# Designing a minibinder against a bacterial NUDIX hydrolase

A tyrosine in a loop is the most distinctive residue of this site on a bacterial NUDIX hydrolase. The starting design, a 63-residue minibinder, meets it with both its first and third helices. Every binding verdict here is a prediction from a modelled interface, so neither structures nor outcomes are measured.

Target sequence: MKPIRNSAKAVIVQNGRLLVIRLEDQYGTAYVFPGGGQEKGEELKDAVARECLEEIGQAVTVGDLLHIREYIGKNHEFAEWDADIHQVEFYFECSLKDVNATVFEGTNPDDNQVAVEWIALEELASVRLYPQTIGELLMKREPKRIYLGDMN

Starting design: GKLTAKEYLAILKAIHEDPGPDAEAELRRIVRDAKGDPALSNVWQIARYRLIKLYPEAKELFR

The two are predicted to dock like this:
């Protein structure tokens, strides 16, 4: 039985665009937020900064907590593989320290990461961004809902 | 009625691999069936994405 895992995610918006990780799967292109698992002895803000270096190759200034969402795998479409997964994800507002960065090459990107891309906020309704609700809140500019519950 | 998540995902995978002449109608059906159902959120996102990619005017449905 896998323990509940904490994960820290970065919400980086610059010039009306969101910085996201592009993935490819058997259904096509999908996007997720940069970030990953908290390590023992690590505060969540430090985890998100470390994950940004690993995944997007950029240092960030970590701001306020925006949202918390959970992923309880047994409740969702991939339960045959995910039933044992329970993740609590903490989404922080983050800014690139180099606002002019154009190269996003992480030091240890995930195996299924294809690219790091900017997506215009008004185009989020046309793409697969996970989790769905955070994309919706970003488009509506409603960042004040902190705890979102279990979602995909 | 409604299909299972596994059945919807199988249809979506098939459309991604080779969309047939009925793809628009099938994707619109999946979007309607999955809308607002937390257990089918991923199904809904995949169907919406594919529908807009193949039939860009469908973007108006999601504004």
């Amino acid at each position: 039985m896998k323990p509940i895992r904490n994960s820290a995610k970065a919400v980086i918006v610059q010039n009306g665009r969101l910085l996201v990780i592009r993935l490819e799967d058997q259904y096509g292109t999908a996007y997720v937020f940069p970030g990953g698992g908290q390590e023992k002895g690590e505060e969540l803000k430090d985890a998100v900064a470390r994950e940004c270096l690993e995944e997007i190759g950029q240092a960030v200034t970590v701001g306020d907590l925006l949202h918390i969402r959970e992923y309880i795998g047994k409740n969702h479409e991939f339960a045959e593989w995910d039933a044992d997964i329970h993740q609590v994800e903490f989404y922080f507002e983050c800014s690139l320290k180099d606002v002019n960065a154009t190269v996003f090459e992480g030091t240890n990107p995930d195996d299924n990461q294809v690219a790091v891309e900017w997506i215009a906020l008004e185009e989020l309704a046309s793409v697969r961004l996970y989790p769905q609700t955070i994309g919706e809140l970003l488009m509506k500019r409603e960042p004040k809902r902190i705890y979102l519950g279990d979602m995909n | 009625g409604k299909l299972t998540a596994k059945e919807y995902l199988a249809i979506l995978k098939a459309i991604h691999e080779d969309p047939g002449p009925d793809a628009e109608a099938e994707l619109r059906r999946i979007v309607r069936d999955a809308k607002g159902d937390p257990a089918l959120s991923n199904v809904w996102q995949i169907a919406r994405y594919r529908l807009i990619k193949l039939y860009p005017e469908a973007k108006e449905l999601f504004r």

That tyrosine is the target's Tyr27, and binder helix 1 lines up Leu9, Leu12, Lys13 and His16 against it. Helix 3 begins at the target's Glu77 and runs along its Ala125 to Gln132 stretch. Each design below makes one replacement in the parent sequence, meaning the best sequence so far.

## 1. L12F

With L12F, predicted affinity falls sharply. Leu12 in binder helix 1 rests against the target's Tyr27, whereas the phenylalanine design has no reliable binding pose. An aromatic pair can be favorable, but the larger, rigid ring may not fit the space that leucine fills.

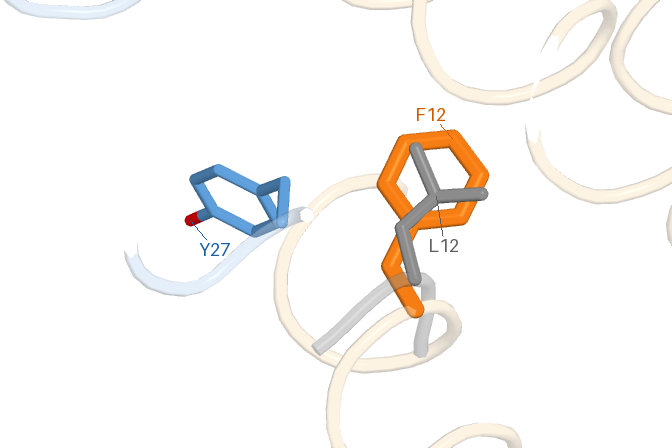
L12F beside the target's Tyr27, with the old side chain in gray, the new one in orange and target residues in blue. These views use one predicted model apiece and draw its polar contacts as dashes; only those that persist from model to model count as bonds in the text.

## 2. H16R

The H16R design is expected to be a much weaker binder than the parent sequence. His16, a turn further along helix 1, lies against the target's Gln26 and Tyr27. With arginine the binder cannot be placed confidently, perhaps because a compact ring suits this loop better than a long, charged chain.

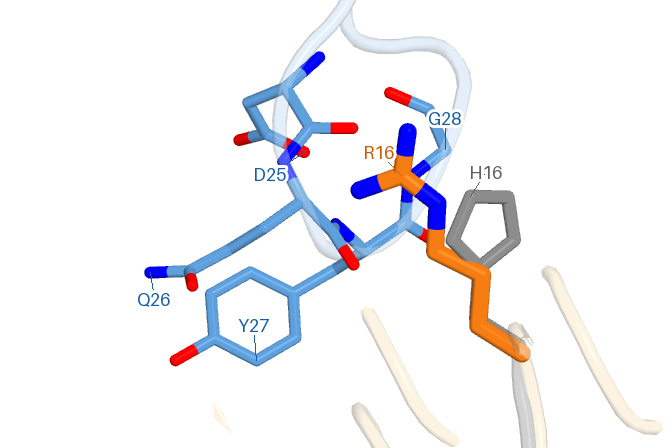
H16R laid onto the parent's pose, with the target's Asp25, Gln26, Tyr27 and Gly28.

## 3. L9E

L9E scores far below the parent sequence. The binder's Leu9, in helix 1, bridges two target loops by touching Tyr27, Glu77 and Phe78, and the glutamate design finds no dependable pose. A carboxylate is probably costly between aromatic rings and next to another acid.

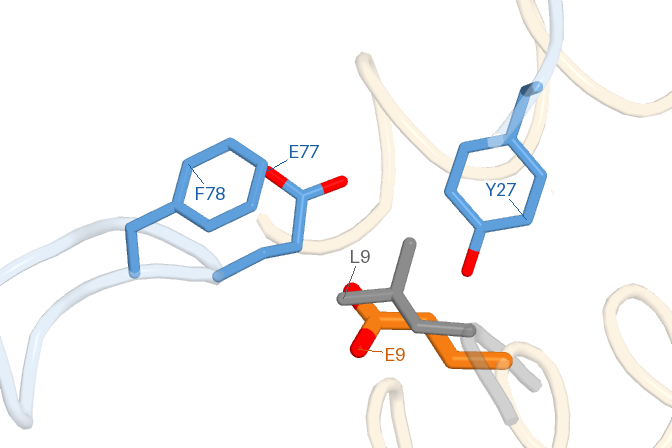
L9E among the target's Tyr27, Glu77 and Phe78.

## 4. L40Y

L40Y leaves predicted affinity about the same, and the parent sequence stays. Leu40 sits in the binder loop just before helix 3 and only grazes the target's Glu77. Tyrosine does likewise, so the ring appears to add nothing to the interface.

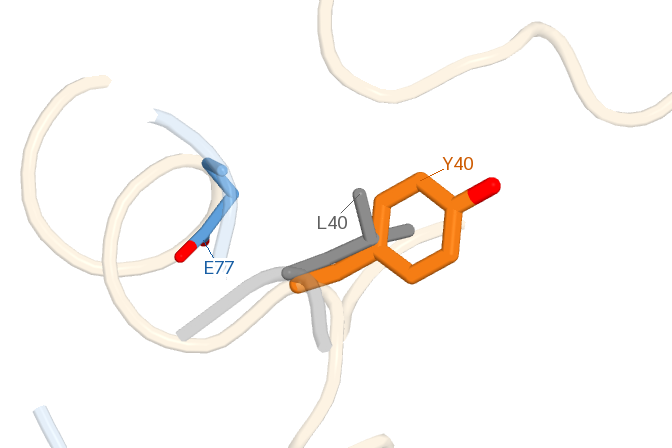
L40Y near the target's Glu77.

## 5. K13F

K13F scores about level with the parent sequence and is not kept. Lysine and phenylalanine both lean on the target's Gln26 and Tyr27 from helix 1. The ring seems able to stand in for lysine's hydrocarbon stem, which suggests that the positive charge is dispensable.

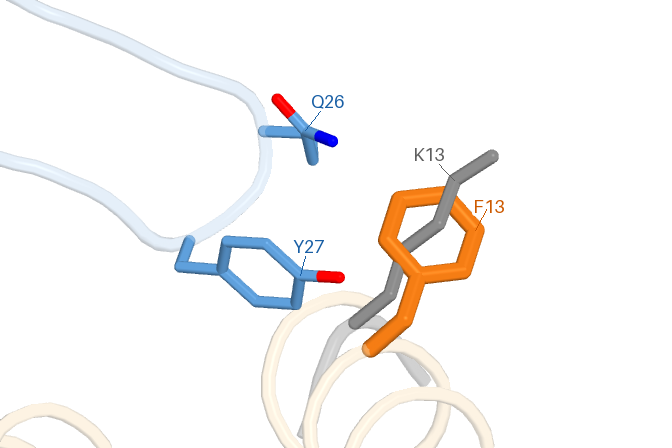
K13F beside the target's Gln26 and Tyr27.

## 6. Q45Y

With Q45Y, predicted affinity rises, and this design becomes the parent sequence. Gln45 in binder helix 3 lies against the target's Arg128, Tyr130 and Gln132 and hydrogen bonds to the backbone of Leu129. Tyrosine keeps all of that and also packs against Leu129. Its broad ring plausibly covers the strand better while still offering a polar group.

Elsewhere, binder Arg48 gains a hydrogen bond to the target's Leu124 backbone, and binder Tyr49 reaches Gly28. The binder gives up the packing of Val43 on Glu77 and Trp44 on Gln132, along with the salt bridge from Lys59 to Glu123.

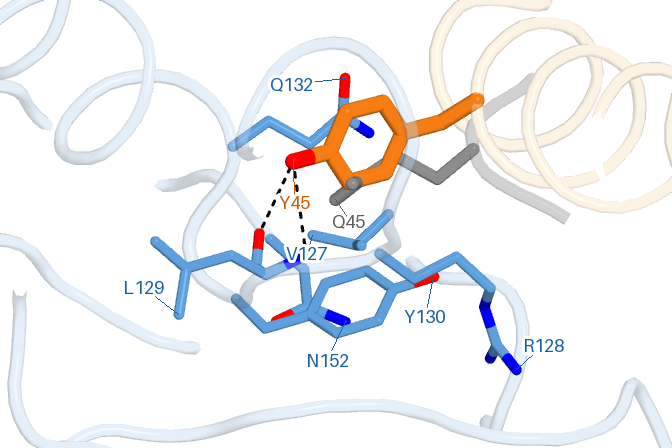
Q45Y with the target's Val127, Arg128, Leu129, Tyr130, Gln132 and Asn152.

## 7. K6H

The K6H design is expected to be a stronger binder, so His6 joins Tyr45 in the parent sequence. Lys6 in helix 1 forms a salt bridge with the target's Glu80 in the starting design, but has no steady partner once Q45Y is present. Histidine merely brushes Glu80.

The new contacts appear in binder helix 3: Ser41 hydrogen bonds to the target's Asn152, Asn42 packs against that same residue, and Val43 settles back onto Glu77. The benefit may therefore be indirect, through a small shift in how the binder sits.

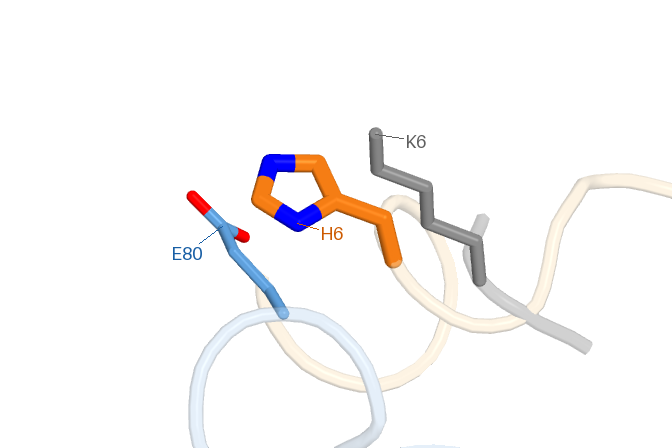
K6H near the target's Glu80.

## 8. L9Y

Predicted affinity is far lower with L9Y. Binder Leu9 nestles among the target's Tyr27, Glu77 and Phe78, and tyrosine there leaves the complex without a trustworthy pose. The ring and its hydroxyl likely demand more room than this junction offers.

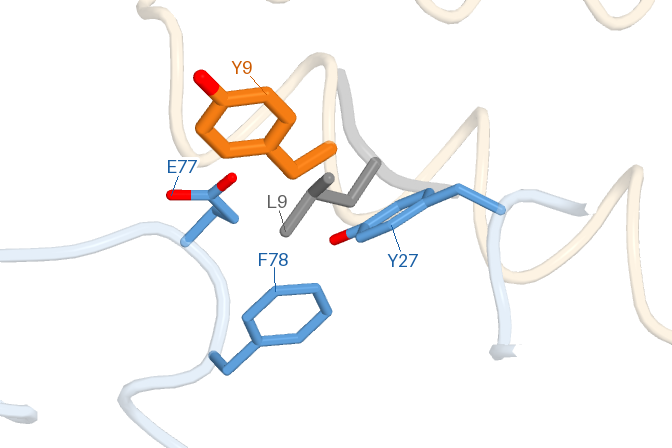
L9Y with the target's Tyr27, Glu77 and Phe78.

## 9. H16D

H16D scores far below the parent sequence. Binder His16 now touches the target's Gly28 as well as Gln26 and Tyr27, while the aspartate design cannot be placed reliably. Both a positive and a negative replacement fare badly, which points to the shape of the histidine ring as the useful feature.

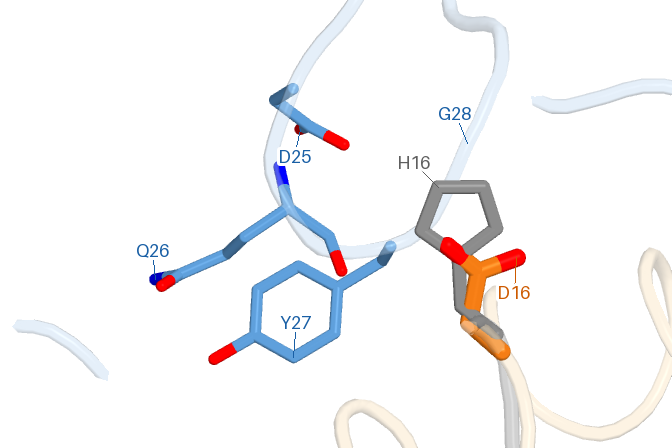
H16D laid onto the parent's pose, beside the target's Asp25 to Gly28.

## 10. K13L

With K13L, predicted affinity falls steeply. Binder Lys13 lies along the target's Gln26 and Tyr27, and leucine yields no convincing pose. Lost charge alone is an unlikely cause, since phenylalanine is tolerated, albeit in an earlier parent. Leucine's branched shape may fit poorly, but the contacts do not settle it.

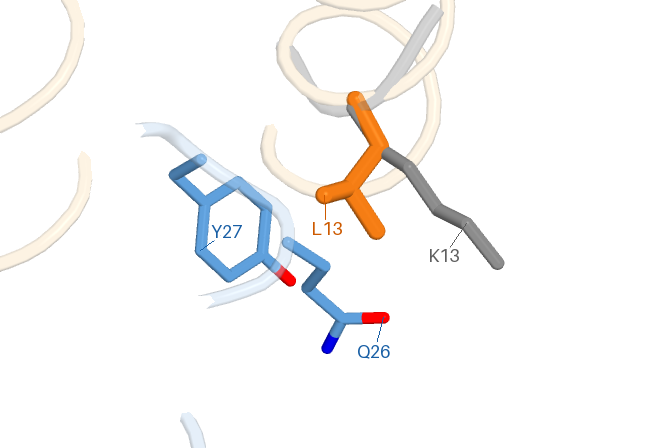
K13L laid onto the parent's pose, with the target's Gln26 and Tyr27.

## 11. L9N

The L9N design is expected to be a far weaker binder. Where binder Leu9 contacts the target's Tyr27, Glu77 and Phe78, asparagine gives no clear binding mode. It is close to leucine in size but polar, so the position seems to need a hydrophobic surface.

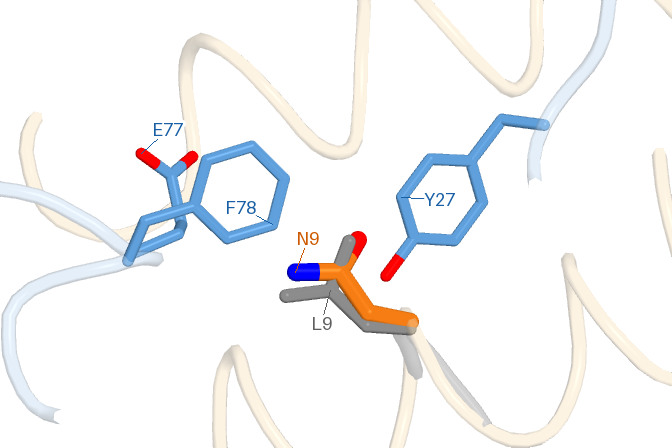
L9N laid onto the parent's pose, among the target's Tyr27, Glu77 and Phe78.

## 12. L12I

Predicted affinity is much lower for L12I. Binder Leu12 packs against the target's Tyr27, but isoleucine hardly reaches it. Binder His16 also loses Gln26, and Ser41 loses its hydrogen bonds to the target's Glu77 and Asn152. Moving the side-chain branch one carbon closer to the backbone apparently unsettles both interface helices.

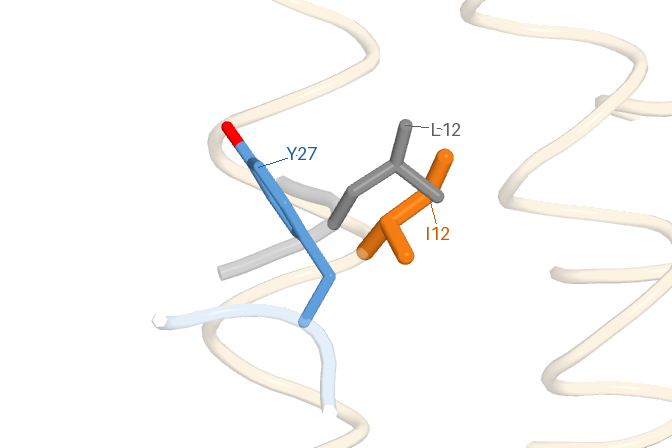
L12I beside the target's Tyr27.

## 13. L40H

L40H scores far below the parent sequence. Histidine in this binder loop skims the target's Glu77 just as leucine does, so the local contact does not explain the drop. Nearby, binder Ser41 and Asn42 let go of Asn152, and Val43 stops packing against Glu77, although Lys59 regains its salt bridge to Glu123. Histidine may disturb the start of helix 3, whose Asn152 contacts are absent from the parent that tolerates tyrosine.

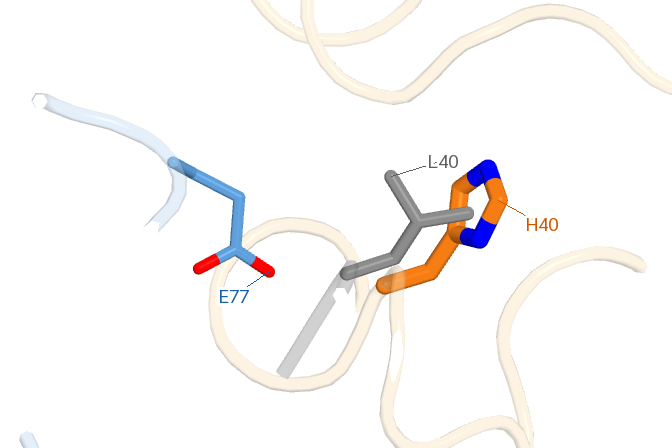
L40H near the target's Glu77.

## 14. V43K

With V43K, predicted affinity falls a long way. Val43, near the start of binder helix 3, hydrogen bonds through its backbone to the target's Glu77 and also packs against it. Lysine could in principle pair with that acid, yet the design has no credible pose. A small hydrophobic side chain may be needed to seat this end of the helix.

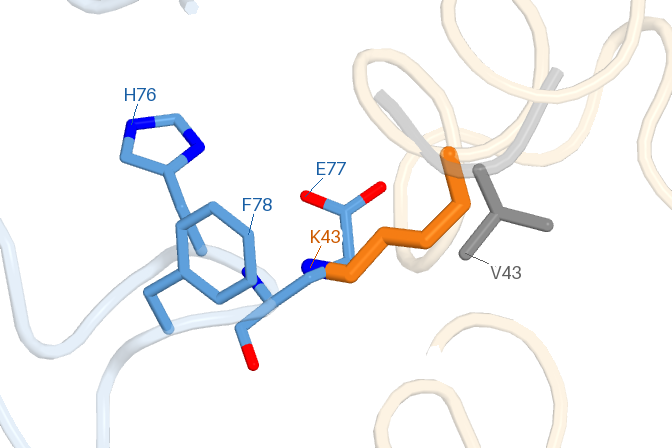
V43K laid onto the parent's pose, with the target's His76, Glu77 and Phe78.

## 15. R50Q

R50Q scores above the parent sequence and is carried forward with His6 and Tyr45. Arginine and glutamine both hydrogen bond from binder helix 3 to the backbone of the target's Tyr27, so the contacts do not account for the gain. Possibly the shorter, neutral side chain makes the same bond at a lower cost in flexibility and desolvation.

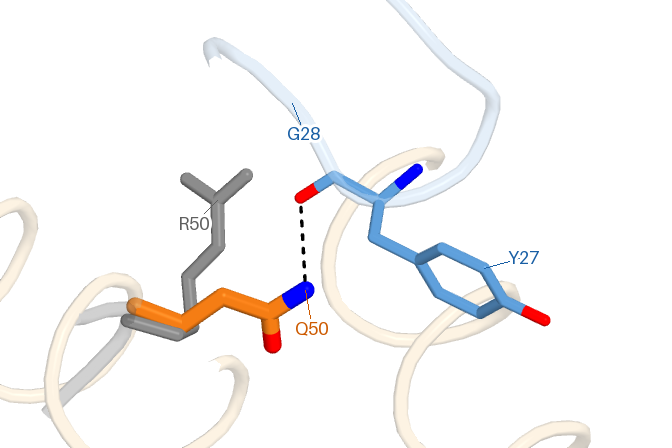
R50Q beside the target's Tyr27 and Gly28.

## 16. Q50I

The Q50I design is expected to be a much weaker binder than the new parent sequence. Binder Gln50 hydrogen bonds to the target's Tyr27 backbone, while the isoleucine design lacks a reliable pose. Unlike arginine and glutamine, isoleucine has no side-chain donor, which suggests that this bond matters.

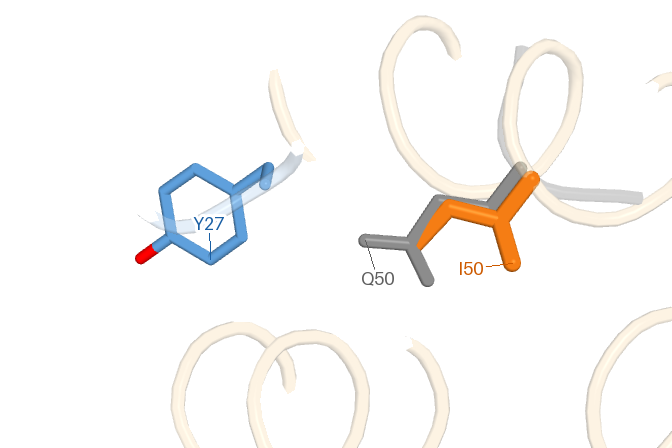
Q50I beside the target's Tyr27.

## 17. L9M

Predicted affinity is far lower with L9M. The packing of binder Leu9 against the target's Tyr27, Glu77 and Phe78 gives way to an uncertain pose. Methionine is hydrophobic but unbranched and flexible, so greasiness alone appears insufficient.

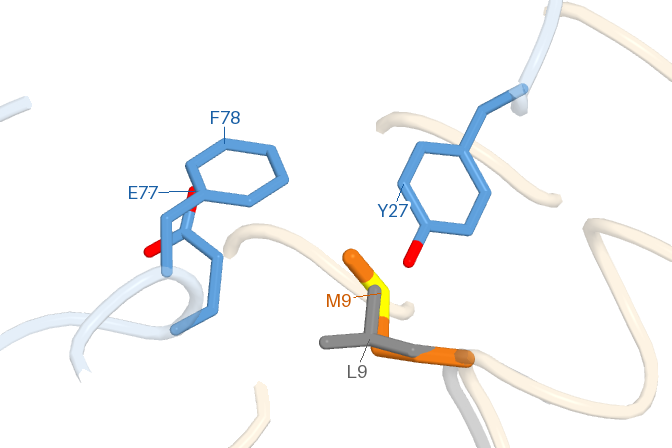
L9M among the target's Tyr27, Glu77 and Phe78.

## 18. L9F

L9F scores below the parent sequence, though by less than the other replacements at this position. Phenylalanine keeps leucine's contacts with the target's Tyr27 and Glu77 but misses Phe78. Binder Ala5 also slips off Glu77, and Ser41 loses its hydrogen bonds to Glu77 and Asn152. The ring seems to fit only by nudging the binder away from the Glu77 loop.

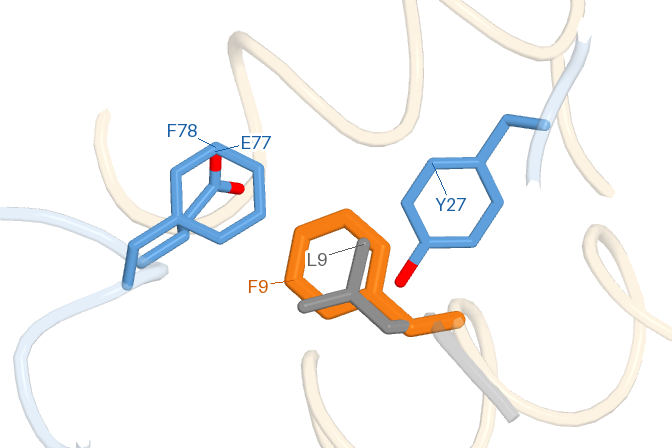
L9F with the target's Tyr27, Glu77 and Phe78.

## 19. L12A

With L12A, predicted affinity falls heavily. Binder Leu12 supports the target's Tyr27, and the alanine design has no well-defined pose. A methyl group is probably too short to reach the ring. Taken with phenylalanine and isoleucine, this suggests a need for both leucine's length and its shape.

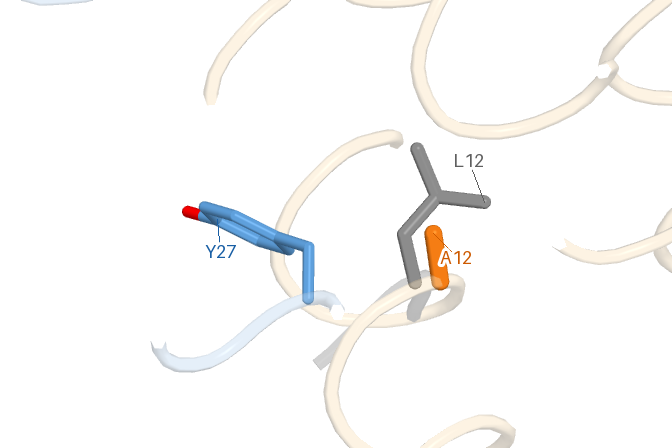
L12A laid onto the parent's pose, beside the target's Tyr27.

## The best design

Design 15, which combines K6H, Q45Y and R50Q, is the best overall. Its predicted affinity is far higher than that of the starting design, and its interface is modelled with confidence.

Final sequence: GKLTAHEYLAILKAIHEDPGPDAEAELRRIVRDAKGDPALSNVWYIARYQLIKLYPEAKELFR

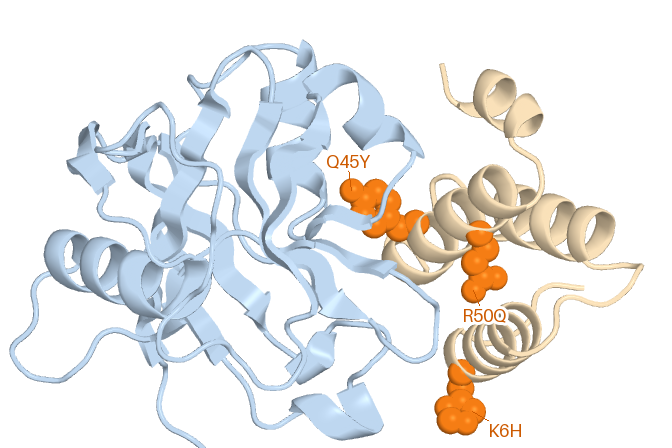
The whole final complex, with the target in pale blue, the binder in pale orange and the side chains changed by K6H, Q45Y and R50Q as orange spheres.

## What this target wants from a binder

The predictions favor a closely fitted surface around the target's Tyr27. On binder helix 1, that means leucine at position 9 to span Tyr27, Glu77 and Phe78, leucine at 12, and histidine at 16. Position 13 accepts lysine or, in the starting background, phenylalanine. Histidine is preferred to lysine at 6, although it makes little direct contact.

On helix 3, they favor hydrogen bonds to the target's main chain, backed by packing. Binder Tyr45 covers the Arg128 to Tyr130 strand and bonds to Leu129, while position 50 needs a donor for the Tyr27 backbone, with glutamine ahead of arginine. The backbone of binder Ser41 to Val43 holds the target's Glu77, and Ser41 and Asn42 also engage Asn152. Binder Ile46, Arg48, Tyr49 and Ile52 complete this face, but their alternatives are untested.

The predictions argue against polar, aromatic or unbranched substitutes for binder Leu9, and against even a subtle reshaping of Leu12. They also disfavor leucine at 13, a charged replacement at 16, histidine at 40, lysine at 43 and isoleucine at 50.